The target is a substrate binding domain-containing protein from Photobacterium damselae.

Target sequence: MNWSHHPKFLAQYPEVKVEIELENRMVDINSENIDLGIRIGRPVDSGLHARMLLPNQTWLCASPTYLANSEPLNSPHDLENHNCLLLNNDRQKVYWYFNNGKQCLRVSVAGNITSKGGTPLVEAAIAHGGVVLMSNWMMVDLVKEGKLIRCLPNWHSSLHEGSSGEIYAVYSGSKFPRPALRAFIDFLVAEINNIDLSL

Starting nanobody binder (numbered sequentially, not by an antibody scheme): DVQLVESGGGLVQAGGSLGLSCAASGTIFRILAMGWYRQAPGKQREMVATSTNSGEINYADSAKGRFTISRDNAKNTVYLQMNSLKPEDTAVYYCNYLIRNRDGTLDPYWGQGTQVTVSS

Modelled complex:
């Protein structure tokens, strides 16, 4: 989510207070007094309501300099020879998933950079650090500018088996969220619809 | 089936200038990036400057302000103007093209290298 959208919302709803907490763990919004969580992937928690904010695709990207100095990257199997920039909470073995309509592949990936958030990984890719698999809305402008190159474009790539990486707003409580919470969710949906993801 | 031809290297006094060029020929579908890299004796090859087909230019910190990358897309040629040369710039300079082939593969192509020697 882009922080720059909050001032526009507060101008429209001046009596609403927004407190933003960034966490690198699965936050229990019920027990931690959190009104709204933003999560990647379909929530599995019982007792939560979810609204999809963005139907999302992930892209495999690397900088031109990294690619020039590396082994060829022309199939998902080639990732075994690459420094992969990992989104990881628990230092578990990491897999990336690929589908080209004819094959479905799971590839074990490894690398020396791990982050619980995507932004540091994208910055590391720009700095020639390796190959990143992240939401296309984080990288589309960087690809248009040539700072990153989309790799394996004939493959659908994903961070999770059977997932396209959709972004959800999650909240607890009654079926009828408070008016301020509903207004904020509606604002987020409207701002996301303005993002241009075309190349 | 892609050939890169570098030229312009040589011996120069410290503080002098050299211009390098690298022309690509052969079967070329789509060039995504062009660049200059260098390797000094006993060191790893390092990026000097890159230029992408969308116009992004990047320089190594050691090259900023002294070196200028440019390109002629009609001739598939990339240039490196090197000014204010120092003895530490002594290296073999390589051009590199990242080329997307018609089958979707992305391959780097390298020139043979041209020696640049900067005497003190």
């Amino acid at each position: 989510m882009n922080w720059s959208h909050h001032p526009k919302f507060l101008a429209q709803y001046p009596e609403v207070k927004v407190e933003i907490e960034l966490e690198n763990r699965m936050v229990d919004i019920n027990s931690e007094n959190i009104d709204l969580g933003i999560r990647i992937g379909r929530p599995v928690d019982s007792g939560l309501h979810a609204r999809m904010l963005l139907p999302n695709q992930t892209w495999l990207c690397a900088s031109p300099t990294y690619l020039a100095n590396s082994e060829p990257l022309n199939s998902p199997h080639d990732l075994e020879n690459h420094n992969c920039l990992l989104l990881n909470n628990d230092r578990q073995k990491v897999y990336w998933y690929f589908n080209n309509g004819k094959q479905c592949l799971r590839v074990s990936v490894a690398g020396n950079i791990t982050s619980k958030g995507g932004t540091p990984l994208v910055e590391a890719a720009i700095a020639h650090g390796g190959v990143v698999l992240m939401s296309n809305w984080m990288m589309v402008d960087l690809v248009k500018e040539g700072k990153l190159i989309r790799c394996l474009p004939n493959w659908h790539s994903s961070l999770h088996e059977g997932s396209s990486g959709e972004i959800y707003a999650v909240y607890s409580g009654s079926k009828f969220p408070r008016p301020a919470l509903r207004a904020f969710i509606d604002f987020l949906v409207a701002e996301i619809n303005n993002i241009d993801l075309s190349l | 089936d892609v050939q890169l031809v570098e030229s312009g290297g040589g011996l120069v006094q410290a503080g002098g200038s050299l211009g390098l060029s690298c022309a690509a020929s052969g079967t070329i579908f789509r060039i995504l990036a062009m660049g200059w890299y260098r390797q000094a004796p006993g060191k790893q090859r390092e990026m000097v400057a890159t230029s992408t087909n969308s116009g992004e230019i990047n320089y190594a910190d050691s090259a900023k302000g002294r070196f200028t990358i440019s390109r002629d897309n009609a001739k598939n040629t990339v240039y490196l103007q090197m000014n204010s040369l120092k003895p530490e710039d002594t290296a073999v300079y390589y051009c590199n093209y990242l080329i997307r082939n018609r089958d979707g593969t992305l391959d780097p192509y390298w020139g043979q290298g041209t020696q640049v020697t900067v005497s003190s």

All structures and outcomes here are computed, and none has been tested by experiment.

## Thr52→Ala

The first mutant shortens Thr52, a residue of the binder's CDR2 loop that rests against the target's Gly146. Predicted affinity is about the same, and the starting design remains the parent sequence. Alanine keeps the contact, suggesting that threonine's hydroxyl adds little here.

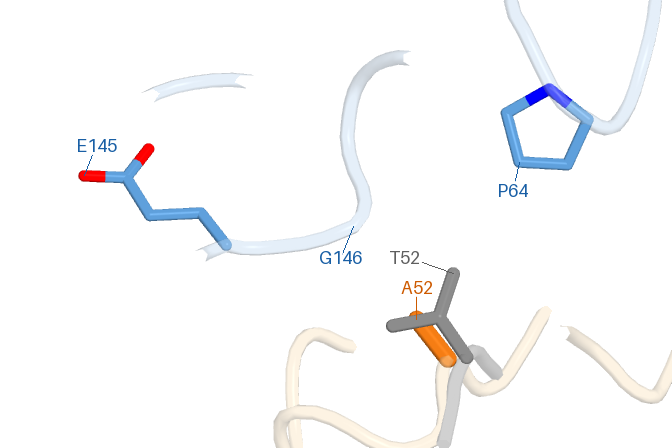
Thr52→Ala near Pro64, Glu145 and Gly146, with the old side chain gray, the new one orange and target residues blue. Throughout, dashed lines are the polar contacts of just the one model drawn; some don't hold up in repeat predictions, and the text doesn't count them.

## Leu98→Trp

Leu98 in CDR3 nestles against the target's Pro64, Leu67 and Ala68. With tryptophan there, the mutant ranks far worse. It cannot be placed reliably on the target, perhaps because the rigid double ring fits poorly against a helical surface that suits leucine.

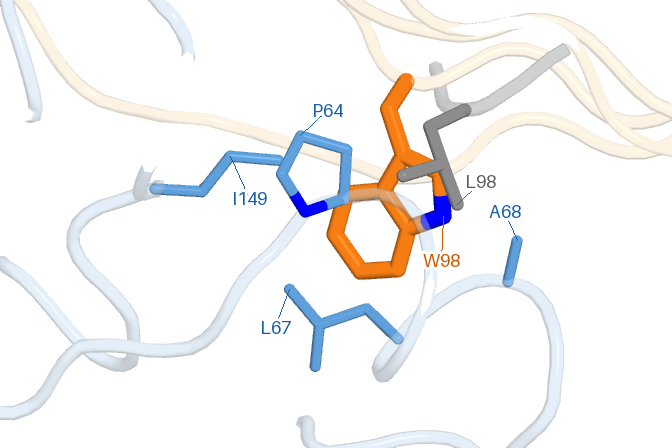
Leu98→Trp with target residues Pro64, Leu67, Ala68 and Ile149.

## Gly104→Tyr

This mutation gives a side chain to CDR3's Gly104, which only grazes the target's Asn154. Predicted affinity increases, and Tyr104 joins the parent sequence. Its ring lies against the target's Pro153 and Asn154, probably covering surface that glycine left bare.

The pose also shifts, which may contribute. The binder's framework Tyr37 gains hydrogen bonds to the target's Asn69 and the Ala68 backbone, while its Thr52 moves from target Gly146 to Pro64. Binder Met47 leaves target Thr65, and binder Ser54 loses its bond to the target's Lys144 backbone.

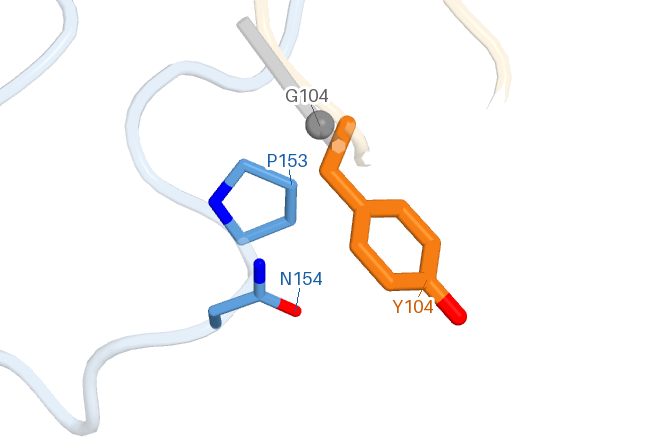
Gly104→Tyr beside the target's Pro153 and Asn154.

## Leu32→Met and Glu56→Tyr

In CDR1, Leu32 touches the target's Ile149, while Glu56 in CDR2 now hydrogen-bonds to the target's His128. The double mutant is far less likely to bind, by the model. No dependable binding mode emerges. Removing the carboxylate next to histidine could matter, but this pair cannot separate the two mutations.

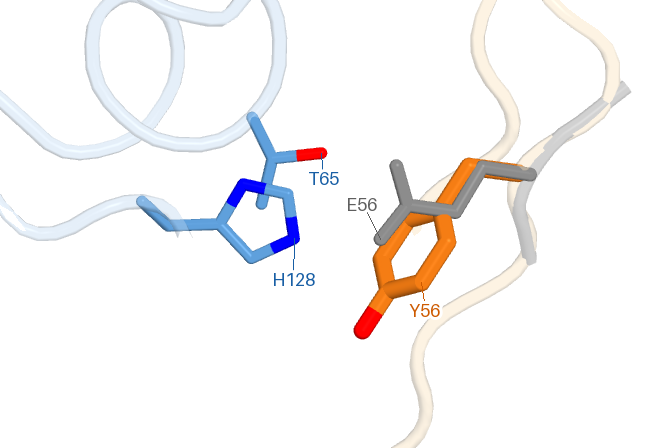
Glu56→Tyr, overlaid on the parent's pose, with target Thr65 and His128.

## Leu98→Asn and Leu106→Ile

Both mutations fall in CDR3, where Leu98 now contacts the target's Leu67 and the backbone of Leu106 hydrogen-bonds to the target's Asn74. Together they are predicted to be very harmful, and the binder's placement becomes uncertain. Polar asparagine may be a poor partner for a leucine, and isoleucine's branch near the backbone might disturb the bond to Asn74.

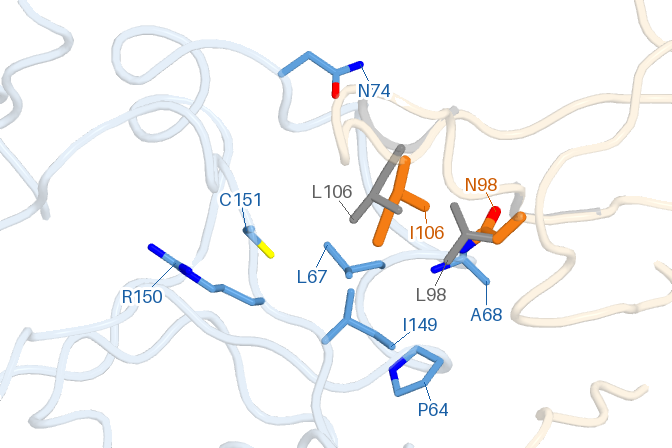
Leu98→Asn and Leu106→Ile, overlaid on the parent's pose, with target residues including Leu67, Asn74 and Ile149.

## Leu98→Met and Tyr104→Val

Here methionine replaces the leucine facing the target's Leu67, and valine replaces the ring covering its Pro153 and Asn154. The mutant is far inferior by the score and has no well-defined pose. Both new residues are nonpolar, so hydrophobicity alone appears insufficient, although either change could be responsible.

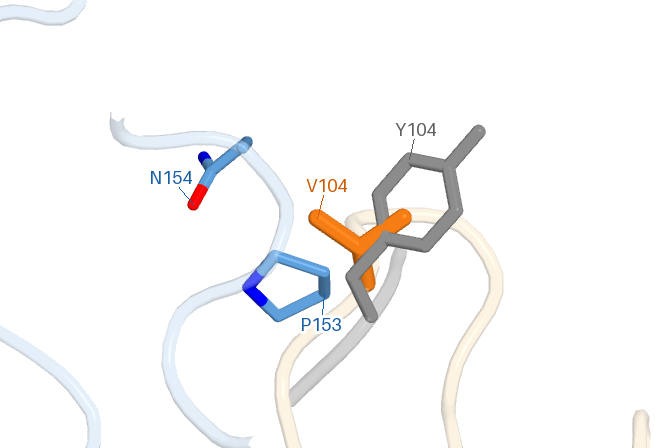
Tyr104→Val next to the target's Pro153 and Asn154.

## Asn58→Ser

Asn58 in CDR2 hydrogen-bonds to the target's Thr65. Serine there is predicted to be harmless but no improvement, so the parent sequence stays. Ser58 makes no lasting contact, and the binder's Tyr37 loses its hydrogen bonds, while Met47, Thr52 and Ser54 recover their original contacts. These changes may offset one another.

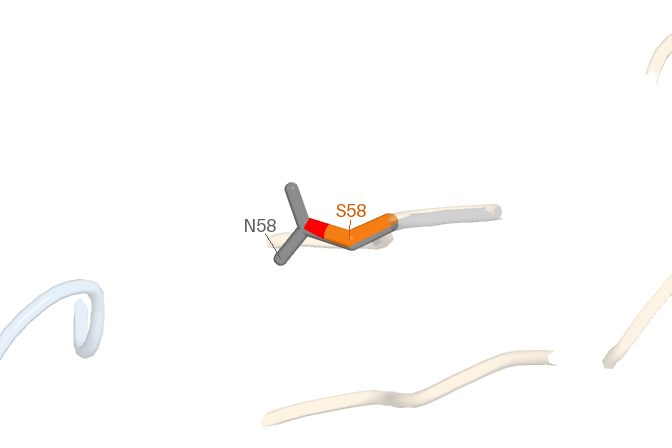
Asn58→Ser, with the parent overlaid on the mutant's pose and no target residue near enough to draw.

## Leu32→Met

This time the CDR1 leucine against the target's Ile149 is changed on its own. Predicted affinity decreases sharply, and no reliable complex is found. The contacts do not explain so large an effect from so mild a substitution. It does suffice to sink this parent, so the earlier pairing says little about Glu56→Tyr.

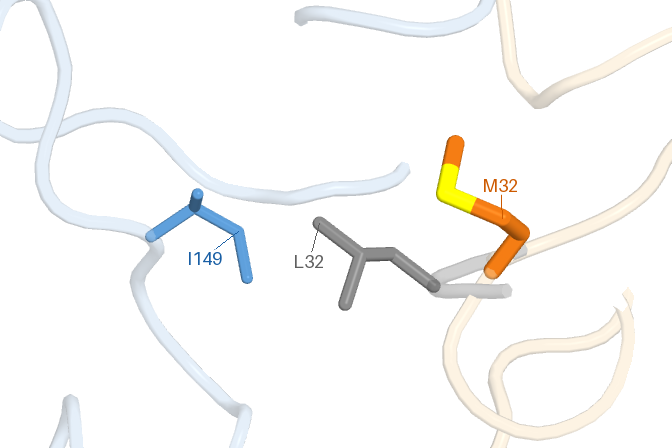
Leu32→Met, overlaid on the parent's pose, beside target Ile149.

## Glu56→Leu and Tyr104→Arg

Glu56 bonds to the target's His128, and Tyr104 covers its Pro153 and Asn154. Changing both gives a mutant that ranks far worse, with an unresolved position on the target. Leucine's side chain cannot hydrogen-bond, and arginine trades a flat ring for a flexible, charged chain. Either loss is a plausible cause.

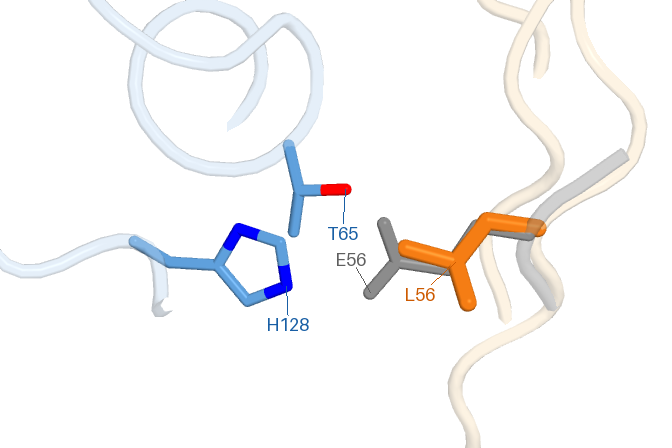
Glu56→Leu, overlaid on the parent's pose, with target Thr65 and His128.

## Leu98→Ile and Leu106→Phe

These mutations alter the CDR3 leucines that touch the target's Leu67 and bond to its Asn74, respectively. By the model, binding becomes much less likely, and the docking is unreliable. Isoleucine moves a branch and phenylalanine adds bulk, so this stretch may be sensitive to shape, though neither effect is isolated.

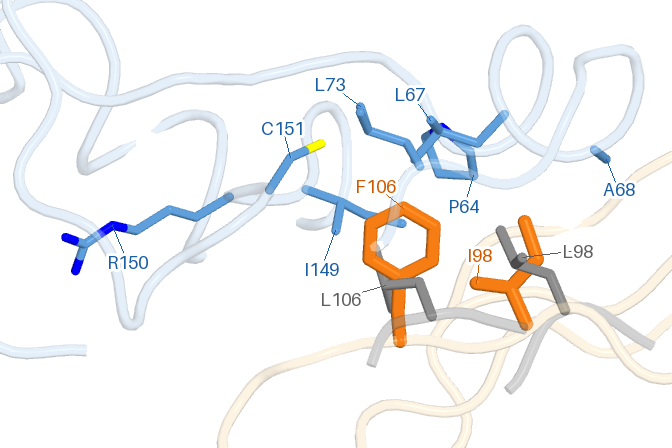
Leu98→Ile and Leu106→Phe with target residues including Leu67, Leu73 and Ile149.

## Asn58→Lys and Asp107→Thr

Asn58 hydrogen-bonds to the target's Thr65, as does CDR3's Asp107 to the target's Asn74. The mutant is inferior by the score. Lys58 merely brushes the target's Ile126 and His128, Thr107 finds no consistent partner, and the binder's Tyr37 loses its hydrogen bonds. Binder Trp110 gains contact with target Ala68, and binder Ser54 exchanges contact with target Gly146 for a bond to the Glu145 backbone. These gains apparently fail to make up for the lost polar contacts.

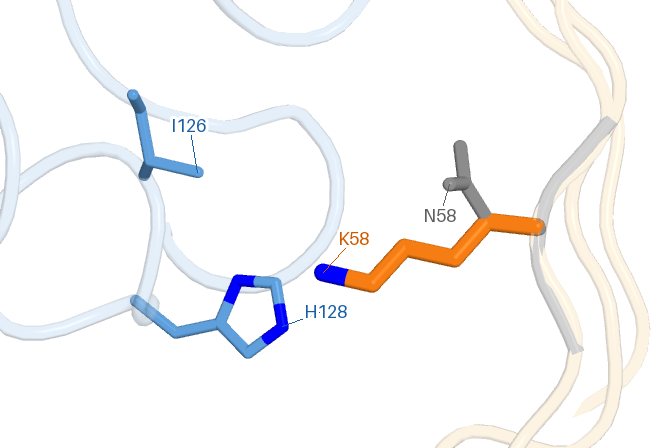
Asn58→Lys near target Ile126 and His128, with the parent overlaid on the mutant's pose.

## Leu32→Val and Asn96→Trp

Leu32 leans on the target's Ile149, whereas Asn96, at the base of CDR3, scarcely reaches the target's Ala68. Predicted affinity falls steeply, and the model settles on no clear arrangement. Valine may be too short to reach Ile149, or tryptophan may crowd the helix carrying Ala68.

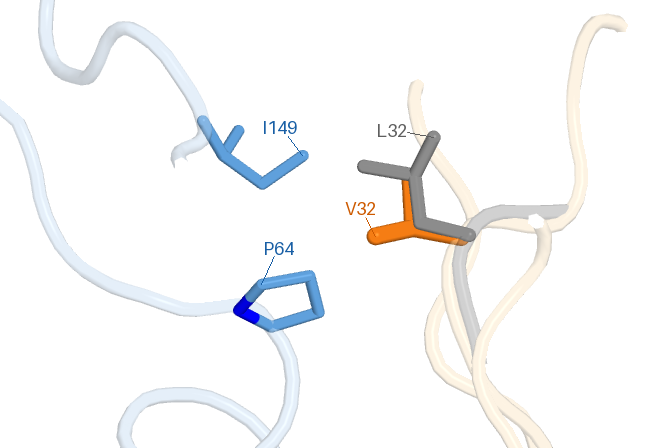
Leu32→Val, overlaid on the parent's pose, with target Pro64 and Ile149.

## Tyr104→Gly and Leu106→Trp

This mutant removes the ring from the target's Pro153 and Asn154 and enlarges the residue whose backbone bonds to the target's Asn74. It ranks far worse and lacks a trustworthy pose. The starting design docked with Gly104 and differs from this mutant only at position 106, which implicates tryptophan. Its bulk may keep the loop from seating.

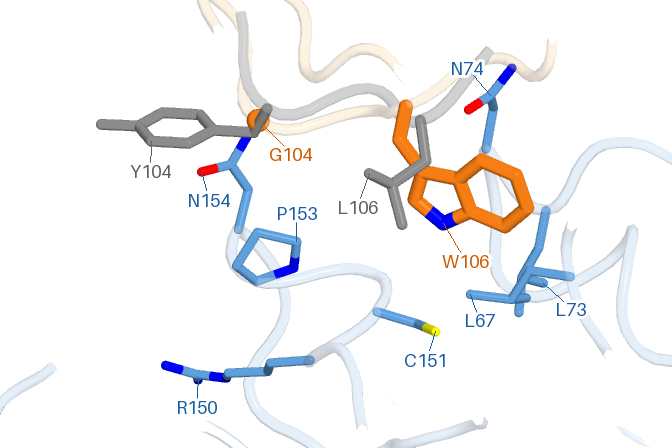
Tyr104→Gly and Leu106→Trp with target residues including Leu73, Asn74, Pro153 and Asn154.

## Pro108→Lys

Pro108 in CDR3 makes only glancing contact with the target's Pro72. Lysine there is far superior by the score and enters the parent sequence. It lies along the target's Ala68 and hydrogen-bonds to the backbone of Ala68 and Ser70. Carbonyl oxygens at the end of a helix are good partners for a positive amine, which probably explains much of the gain.

Elsewhere, binder Leu98 regains target Pro64, and the binder's Asp103 backbone bonds to target Asn154. The bonds from binder Tyr37 to Ala68 and from binder Asp107 to Asn74 disappear.

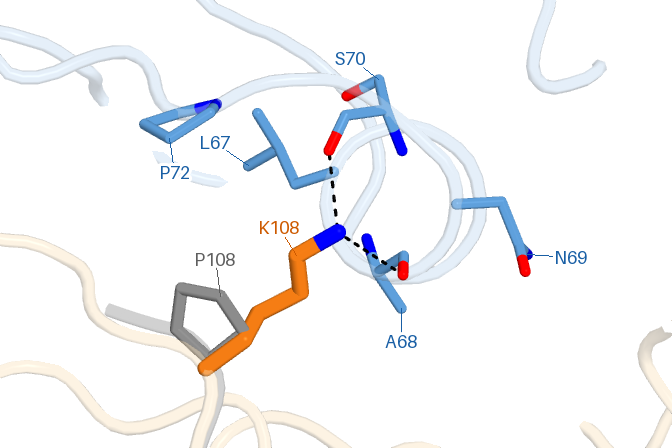
Pro108→Lys with target residues including Ala68, Ser70 and Pro72.

## Asp107→Asn and Lys108→Glu

Asp107 now sits at the fringe of the target's Asn74, while Lys108 engages the backbone of the target's Ala68 and Ser70. This pair is predicted to be very harmful, leaving the binding mode in doubt. Charge reversal is the likelier cause, since glutamate cannot donate hydrogen bonds to carbonyls, but Asn107 may contribute.

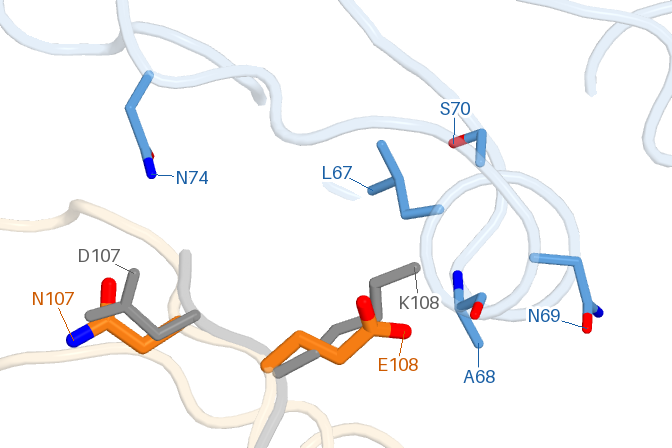
Asp107→Asn and Lys108→Glu, overlaid on the parent's pose, with target residues including Ala68, Ser70 and Asn74.

## Ala33→Leu and Asn53→Ile

In the current parent, neither Ala33 in CDR1 nor Asn53 in CDR2 consistently touches the target. With both changed, predicted affinity increases, and both mutations are carried forward. Leu33 reaches the target's Pro64 and Ala68, and Ile53 rests on its Gly146, although the binder's Asp103 loses its backbone bond. The nonpolar side chains probably fill gaps over small target residues, but their separate contributions are unknown.

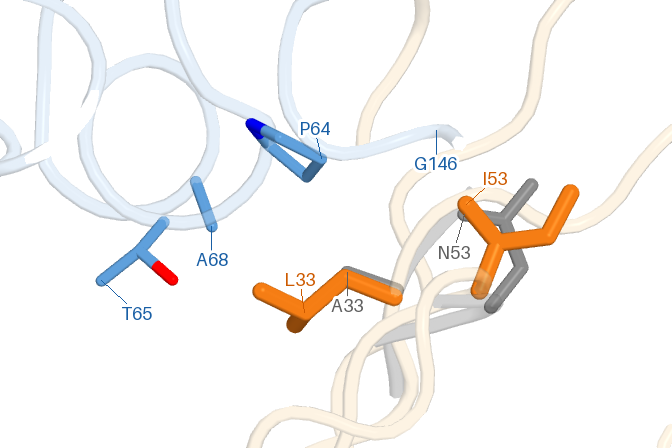
Ala33→Leu and Asn53→Ile with target Pro64, Thr65, Ala68 and Gly146.

## Leu32→Met in the updated parent

Leu32 still touches the target's Ile149, and methionine again replaces it. The mutant ranks about the same, so the parent sequence keeps leucine. Met32 preserves the contact with Ile149. The contrast with the earlier result suggests that the added contacts make the predicted interface more tolerant: a mutation's effect can depend on its parent.

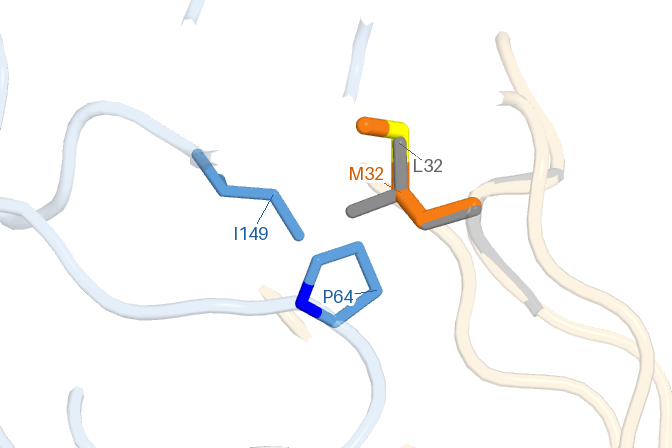
Leu32→Met beside the target's Pro64 and Ile149.

## What the predictions favor

The best design carries Ala33→Leu, Asn53→Ile, Gly104→Tyr and Pro108→Lys. It ranks far better than the start, and its interface is predicted with confidence.

Final sequence: DVQLVESGGGLVQAGGSLGLSCAASGTIFRILLMGWYRQAPGKQREMVATSTISGEINYADSAKGRFTISRDNAKNTVYLQMNSLKPEDTAVYYCNYLIRNRDYTLDKYWGQGTQVTVSS

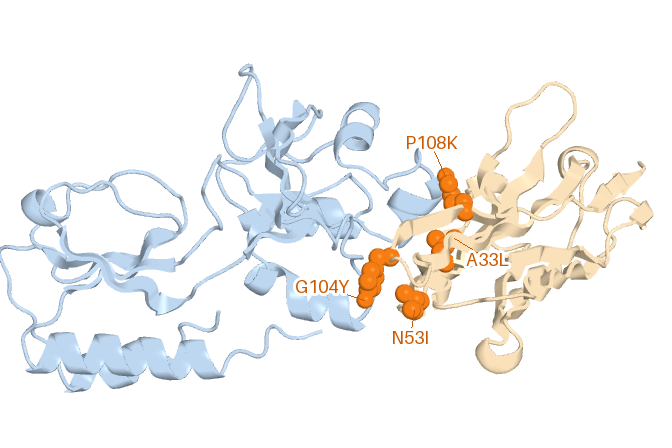
The final complex, with the target pale blue, the binder pale orange and side chains that differ from the start as orange spheres.

The predictions favor aliphatic side chains over the target's Pro64, Leu67 and Ala68, supplied by the binder's Leu33 and Leu98. Binder position 32 suits leucine against target Ile149, with methionine tolerated only in the final parent. Binder Ile53 covers target Gly146, and an aromatic ring at binder position 104 covers target Pro153.

Among polar contacts, the clearest preference is lysine at binder position 108, facing the target's Ala68 and Ser70 backbone. The modelled interface also keeps hydrogen bonds from binder Tyr37 to target Asn69, Glu56 to target His128, Arg100 to the target's Arg150 backbone, and the Leu106 backbone to target Asn74. Alanine at binder position 52 and serine at 58 were each neutral when tried.

The predictions disfavor tryptophan at binder positions 98 and 106, and probably a negative charge at 108. Every mutant that replaced Leu98, Leu106, Glu56 or Tyr104 ranked far worse, though most carried a second mutation. The predicted gains all came from positions that had little or no contact with the target, while the established contact residues stayed in place.